# Side-chain changes in a minibinder against ribosome maturation factor RimP

The binder covered a surface of RimP from Acidobacteriota made up of one face of a helix, the loop leading into it, and the edge of a neighbouring β-strand. All structures and binding outcomes described here were computational predictions, and none was measured.

Target sequence: MAGSSHRARRDVGTPIDTDLLGRLERLALSHACELVEAAFRGDRLRLVIDHDDGVTHDLCANVSREASVLLDAEDFGPASGYILEVSSPGLDRELHGVRDYERFSGSRVRVTYADAGSTDRRTVRGQLLGLSPDDPGLALVLEDDSGDTLRISIDNILKARLLVEL

Starting minibinder, 69 residues: MRPPSHVDLDDAEELEELAEWLRELFGARRARVMEDDDGNVVIELEKPSGKKINMTFFDPNSVRVTREL

The two are predicted to dock like this:
């Protein structure tokens, strides 16, 4: 349990002043949220909030608006400006290739893929059922939210992500 | 008041209604529904100053707001 300060080295931004951090934590708590991360890196202040029922658009918008008021009152940030980011925790898990598709079978995913012979992109959501043979190669098999099974050649997949559902 | 926390990301009319609600909430001069390079639904707001606010949906309960300050 001790020694957690030695573990947080990867991609950590500049620590936020303790008084400001306390105020941001209190702001999150006023919305029944936990502030999980607060870091300033480059020109971006990142706040990650968590809520037992998930982070909704209303919650995220209101926390973002209130946080900007608080930050302005504290005269925080560079005079040139910065970006405030408020988000849910750990939800940008991108799937890379066959290994991830197999590993995360059974999870909800969002897949963006190309139509053959077109610049058009399509996005579908659903449960990743796994991979099946295709000719050539493999197809990702997905059950969409209507219950229909879709097969998408992995060669046509542009992006795939895990979705978190609470 | 904007209704419930669950929005149908495949319903263009609901997304446009949400975009208008957000436009008013943030005092923006315009709002539009678009997609980012990763295929996520984004509601982009533009304040009178030209500064942008983006709400990106990874799913109905998982969102990110970025604001230029």
């Amino acid at each position: 349990m001790a020694g957690s300060s030695h573990r947080a080295r990867r991609d950590v931004g500049t620590p936020i002043d303790t008084d400001l951090l306390g105020r941001l934590e209190r702001l999150a708590l006023s919305h029944a949220c936990e502030l999980v991360e607060a870091a300033f890196r480059g020109d971006r202040l990142r706040l990650v909030i968590d809520h037992d029922d998930g982070v909704t658009h209303d919650l995220c918008a209101n926390v973002s608006r209130e946080a900007s008021v608080l930050l302005d009152a504290e005269d925080f940030g560079p005079a040139s400006g910065y970006i405030l980011e408020v988000s849910s925790p750990g939800l940008d898990r991108e799937l890379h290739g066959v290994r991830d598709y197999e590993r995360f079978s059974g999870s909800r995913v969002r897949v963006t893929y190309a139509d053959a012979g077109s610049t058009d992109r399509r996005t579908v959501r659903g449960q990743l059922l796994g991979l099946s043979p295709d000719d050539p190669g493999l197809a990702l098999v997905l059950e969409d939210d209507s219950g229909d099974t879709l097969r998408i050649s992995i060669d046509n997949i542009l992006k795939a992500r895990l979705l978190v559902e609470l | 008041m904007r209704p419930p926390s669950h929005v149908d990301l495949d319903d263009a009319e609901e997304l446009e209604e949400l975009a208008e609600w957000l436009r008013e909430l943030f005092g923006a001069r315009r709002a539009r529904v678009m997609e980012d390079d990763d295929g996520n639904v984004v509601i982009e707001l533009e304040k009178p100053s030209g500064k942008k606010i983006n709400m990106t949906f990874f799913d109905p309960n998982s969102v990110r707001v970025t604001r230029e300050l």

In the starting design, the binder's fourth strand formed backbone hydrogen bonds with target V55, Y82, L84, V86 and S88. Binder L25 and F26, in the first helix, lay against target A61 and R65, while binder L18, M55, F57 and V63 gathered around target H57. Each candidate was made from, and compared with, the best design so far, called the reference.

1. S62D, in the binder's fourth strand, ranked far worse than the starting design. The serine had made a backbone hydrogen bond with target V55 and rested against target L91. With aspartate, the binder could not be placed reliably on the target, so there were no new contacts to explain the loss. The starting design remained the reference.

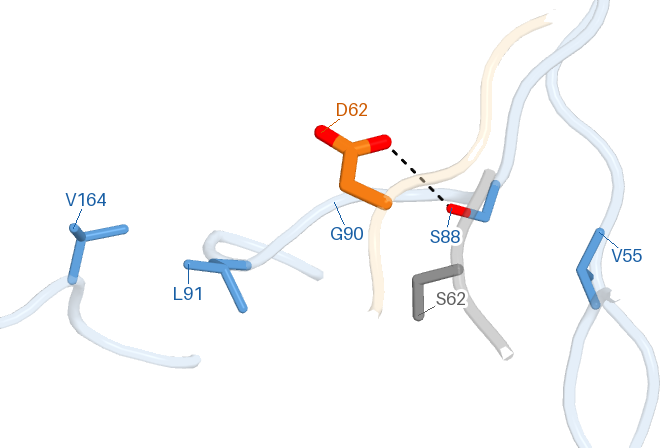
Binder change S62D, with the old side chain in gray, the new one in orange, and target V55, S88, G90, L91 and V164 in blue. The close-ups each come from a single predicted structure, whose polar contacts are dashed; the discussion ignores those that don't recur across predictions.

2. L25F, in the first helix, gave stronger predicted binding and was carried forward. Phenylalanine kept the leucine's contacts with target A61 and R65, reached target N62, and added a hydrogen bond from its backbone to R65. The broader ring probably covered this face of the target helix more fully. Elsewhere, binder T66 and R67 gained packing against target I83 and S68, respectively, while binder V63 lost its packing against target V55.

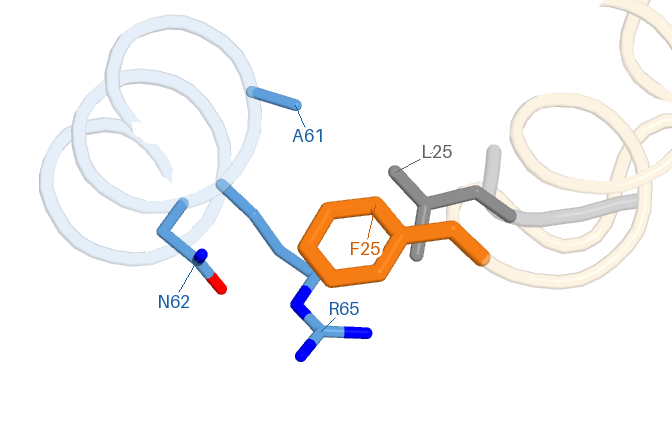
Binder change L25F beside target A61, N62 and R65.

3. With R67M, in the fourth strand, computed binding went up, and this candidate became the reference. Both side chains lay against target S68 and L84, and the backbone bond to L84 persisted. Methionine also reached target S64, although binder T66 lost contact with target I83. A flexible, uncharged side chain may have suited this patch of leucine and serines better than a charged one.

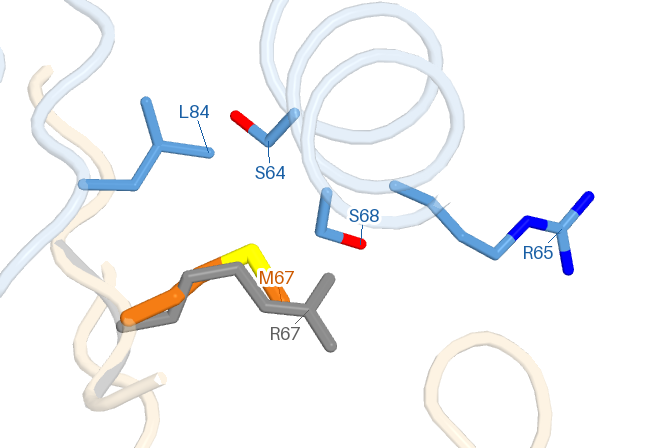
Binder change R67M among target S64, R65, S68 and L84.

4. V65I, also in the fourth strand, ranked about the same and was not kept. Isoleucine preserved the valine's packing against target C60 and S64 and its backbone bond with target V86. It also touched target A61, and binder T66 regained target I83, but the extra contact brought no evident benefit.

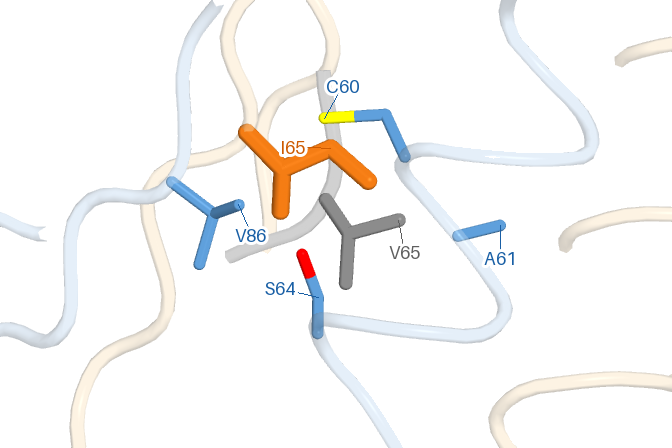
Binder change V65I with target C60, A61, S64 and V86.

5. The predicted effect of D59S, in the third strand, was neutral, and the reference stood. The aspartate had no consistent contact with the target, and serine only grazed target V164 and L166. Removing a charge at the margin of the interface apparently mattered little.

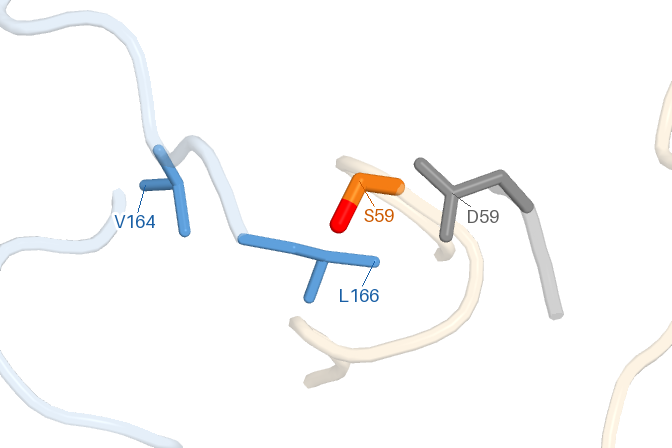
Binder change D59S near target V164 and L166.

6. N61Y, in the loop before the fourth strand, left predicted binding essentially unchanged and was set aside. In the reference, the asparagine made only faint contact with target V55 and S88. Tyrosine lay against target T56 and L166 and formed a backbone bond with V55, while binder V7 lost contact with target H57. These gains and losses may have offset each other.

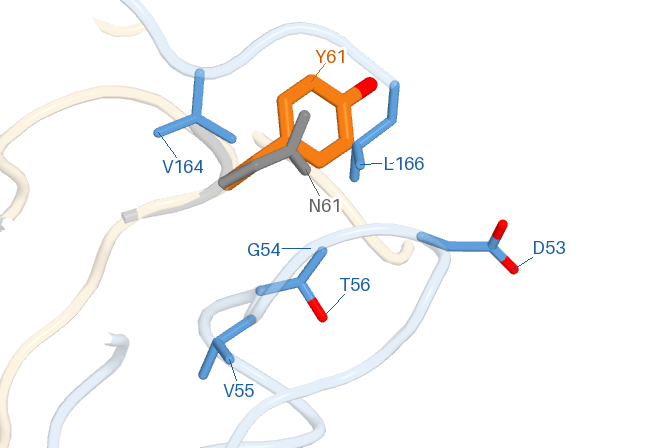
Binder change N61Y near target V55, T56 and L166, with the old binder overlaid on the new pose.

7. Computed binding held level with D37E, a loop change that was not retained. Aspartate had no stable partner on the target, whereas the glutamate hydrogen-bonded to target R121 through its backbone. The charge was conserved, and the new bond made no direct use of the longer side chain.

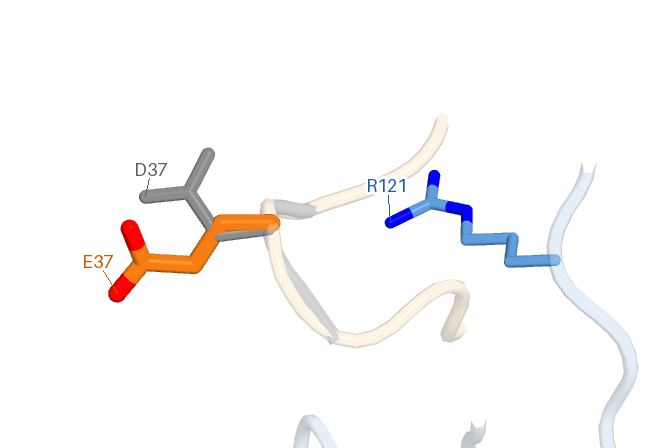
Binder change D37E and target R121, with the old binder overlaid on the new pose.

8. L22K/F25D/F26Y/L69H, spanning the first helix and the end of the fourth strand, ranked worse and was discarded. Binder L22 had only brushed target A61, whereas K22 packed against and hydrogen-bonded to target H57 and formed a salt bridge with target D58. Binder Y26 and H69 kept their predecessors' contacts and added hydrogen bonds, the former to target A61 and S64 and the latter to target S68. Binder D25 exchanged the ring's packing against target A61, N62 and R65 for a salt bridge with R65, and binder V7 lost target H57. The new polar bonds, which compete with water, may not have repaid the lost packing, but no single change could be blamed.

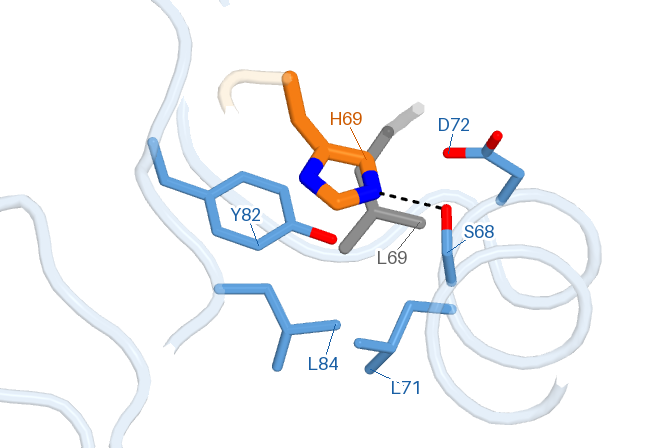
Binder change L69H with target S68, L71, D72, Y82 and L84.

9. R64K, in the fourth strand, had no appreciable predicted effect, so arginine stayed. Lysine lay against target E85 and S87 just as arginine had, keeping a positive charge near the glutamate. A new hydrogen bond from the backbone of binder F58 to target R110 brought no apparent advantage.

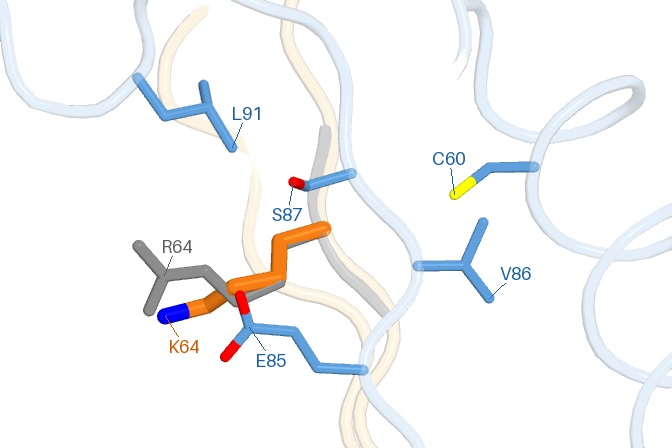
Binder change R64K near target E85, V86 and S87, with the old binder overlaid on the new pose.

10. Predicted binding was weaker with F26Q, in the first helix, and the change was dropped. Phenylalanine had rested on target A61 and R65, whereas glutamine only skimmed those residues and target S64. A flexible polar amide was probably a poor substitute for a flat ring against this helix.

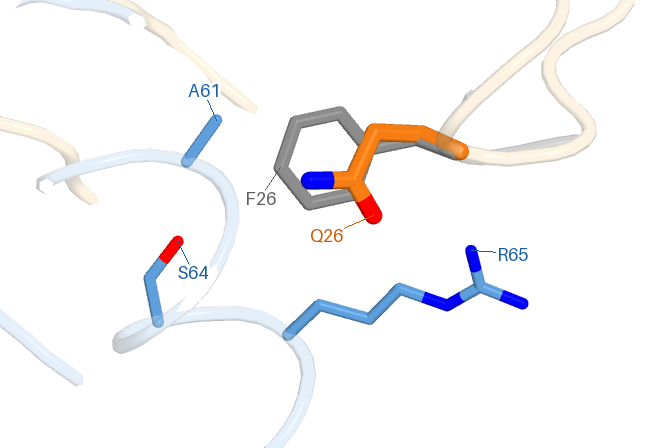
Binder change F26Q facing target A61, S64 and R65, with the old binder overlaid on the new pose.

11. F26Y on its own ranked level with the reference and was not adopted. Tyrosine preserved the ring's packing against target A61 and R65 and added a hydrogen bond to target S64. This suggested that the ring mattered more than the hydroxyl, and that F26Y alone did not account for the decline in candidate 8.

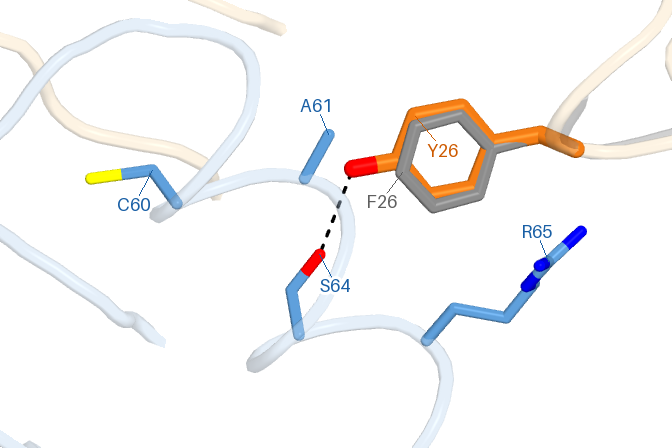
Binder change F26Y facing target C60, A61, S64 and R65, with the old binder overlaid on the new pose.

12. H6Y/F26H/S62D/V65I had a positive predicted effect, and all four changes entered the reference. In the binder's N-terminal loop, H6 had scarcely reached target H57, whereas Y6 lay against target T56 and hydrogen-bonded to the backbone of target D53. Binder D62 replaced the serine's contact with target L91 with a backbone bond to target V55, a hydrogen bond to target S88 and a salt bridge with target R161. Binder I65 added packing against target V86, but H26 gave up the phenylalanine's packing and only grazed target A61 and S64. Elsewhere, binder S5 gained a hydrogen bond to target D58, binder N61 engaged target D53 and G54, and binder V63 lost its backbone bond with target S88. The gain could not be assigned to any one change. S62D alone had ranked far worse in the starting design, so its effect appeared to depend on the surrounding sequence.

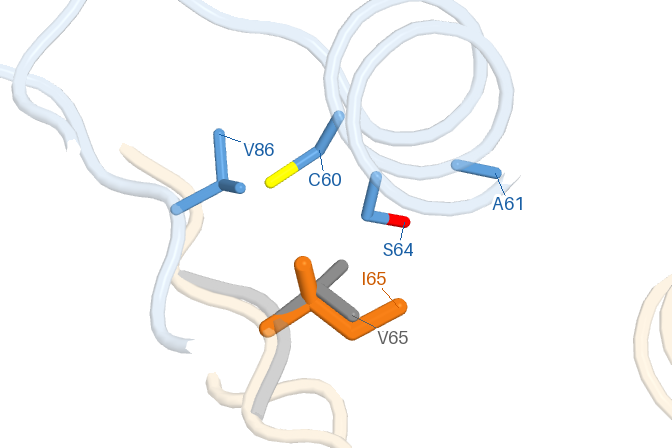
Binder change V65I with target C60, A61, S64 and V86, with the old binder overlaid on the new pose.

13. Computed binding went down sharply with T66W, in the fourth strand, and threonine was retained. It had sat against target I83 and E85, whereas the tryptophan candidate had no dependable bound arrangement. The bulky indole may not have fitted there, or the strand may have relied on β-branched threonine, but no contacts were available to test either idea.

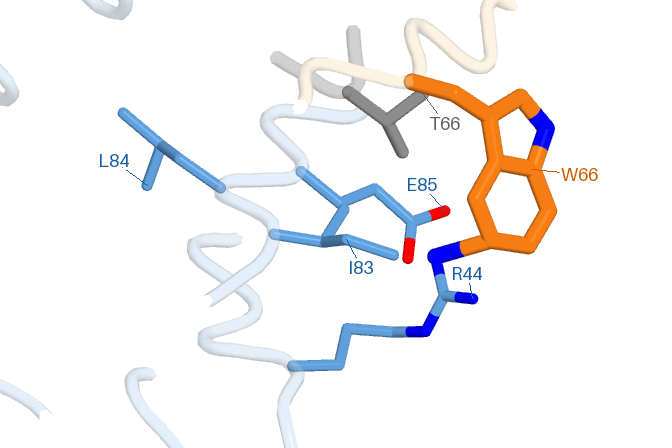
Binder change T66W beside target R44, I83, L84 and E85.

14. S5E, in the N-terminal loop, ranked about the same and was not carried forward. Glutamate kept the serine's contact with target T56 but lost the hydrogen bond to target D58, which therefore seemed dispensable.

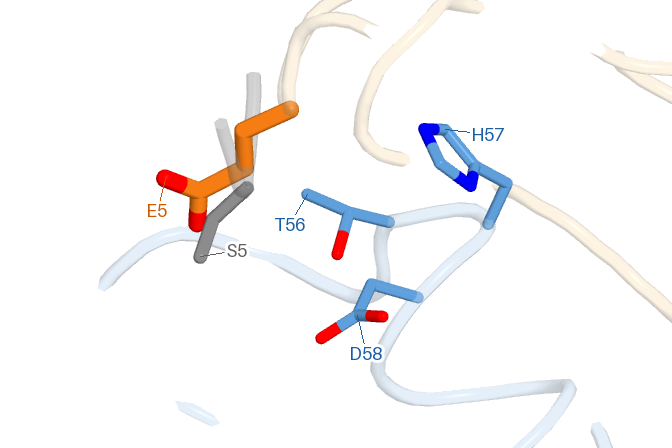
Binder change S5E near target T56, H57 and D58.

15. The reversion I65V left computed binding steady, and isoleucine remained in the reference. Valine kept the contacts with target C60 and S64 and the backbone bond with target V86. It lost the packing against V86, and the salt bridge between binder D62 and target R161 also disappeared. Neither the larger side chain nor that salt bridge therefore seemed essential to the gain in candidate 12.

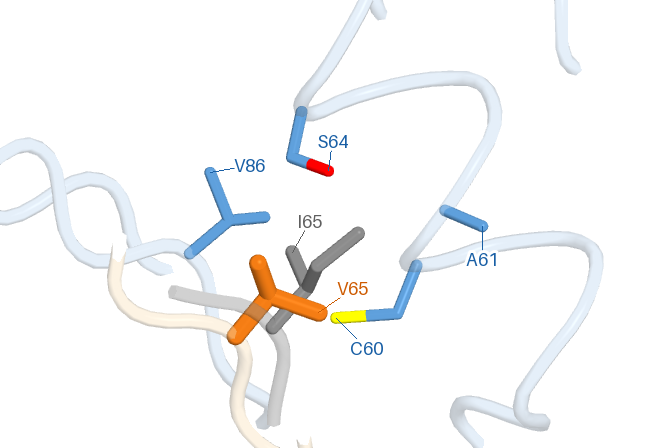
Binder change I65V with target C60, A61, S64 and V86.

16. With the loop change N61D, predicted binding was much as before, and the reference was unchanged. Aspartate retained the backbone bond with target V55 but lost the asparagine's hydrogen bond to target D53 and its contact with target G54. As with tyrosine earlier, the identity of this side chain appeared to matter little.

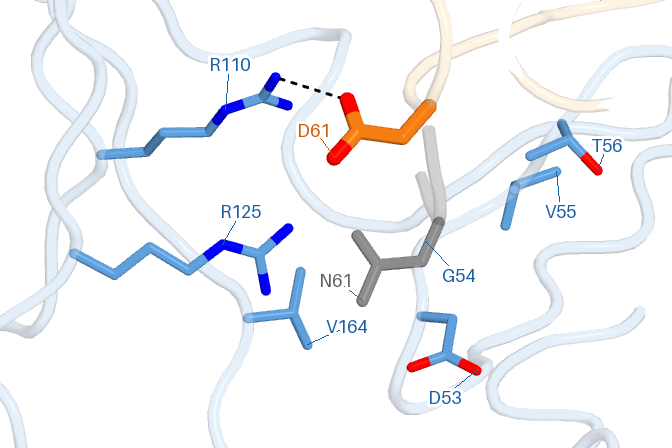
Binder change N61D near target D53, G54, V55 and T56.

Candidate 12 was the best design overall. It carried H6Y/L25F/F26H/S62D/V65I/R67M, ranked far better than the starting design, and had a confidently predicted interface.

Final sequence: MRPPSYVDLDDAEELEELAEWLREFHGARRARVMEDDDGNVVIELEKPSGKKINMTFFDPNDVRITMEL

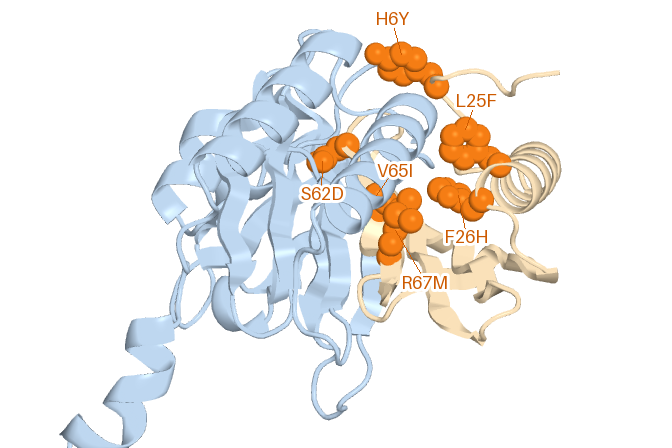
The whole final complex, with the target in pale blue, the binder in pale orange, and side chains that differ from the start as orange spheres.

Taken together, the predictions favored a binder whose fourth strand paired through its backbone with target V55, Y82, L84 and V86 and laid nonpolar side chains along the target helix. These were binder V63, valine or isoleucine at 65, methionine rather than arginine at 67, and L69. Phenylalanine was preferred to leucine at binder position 25, over target A61, N62 and R65. Binder P3, L18, M55 and F57 surrounded target H57, although those positions were never varied.

At binder position 26, the predictions favored phenylalanine or tyrosine over glutamine. Histidine there, tyrosine at 6 and aspartate at 62 were supported only in combination, and the substitutions tried at binder positions 5, 37, 59, 61 and 64 made little difference. The predictions argued against tryptophan in place of binder T66, against S62D alone in the starting sequence, and against replacing several nonpolar interface residues at once with polar or charged ones, even when that added hydrogen bonds and salt bridges.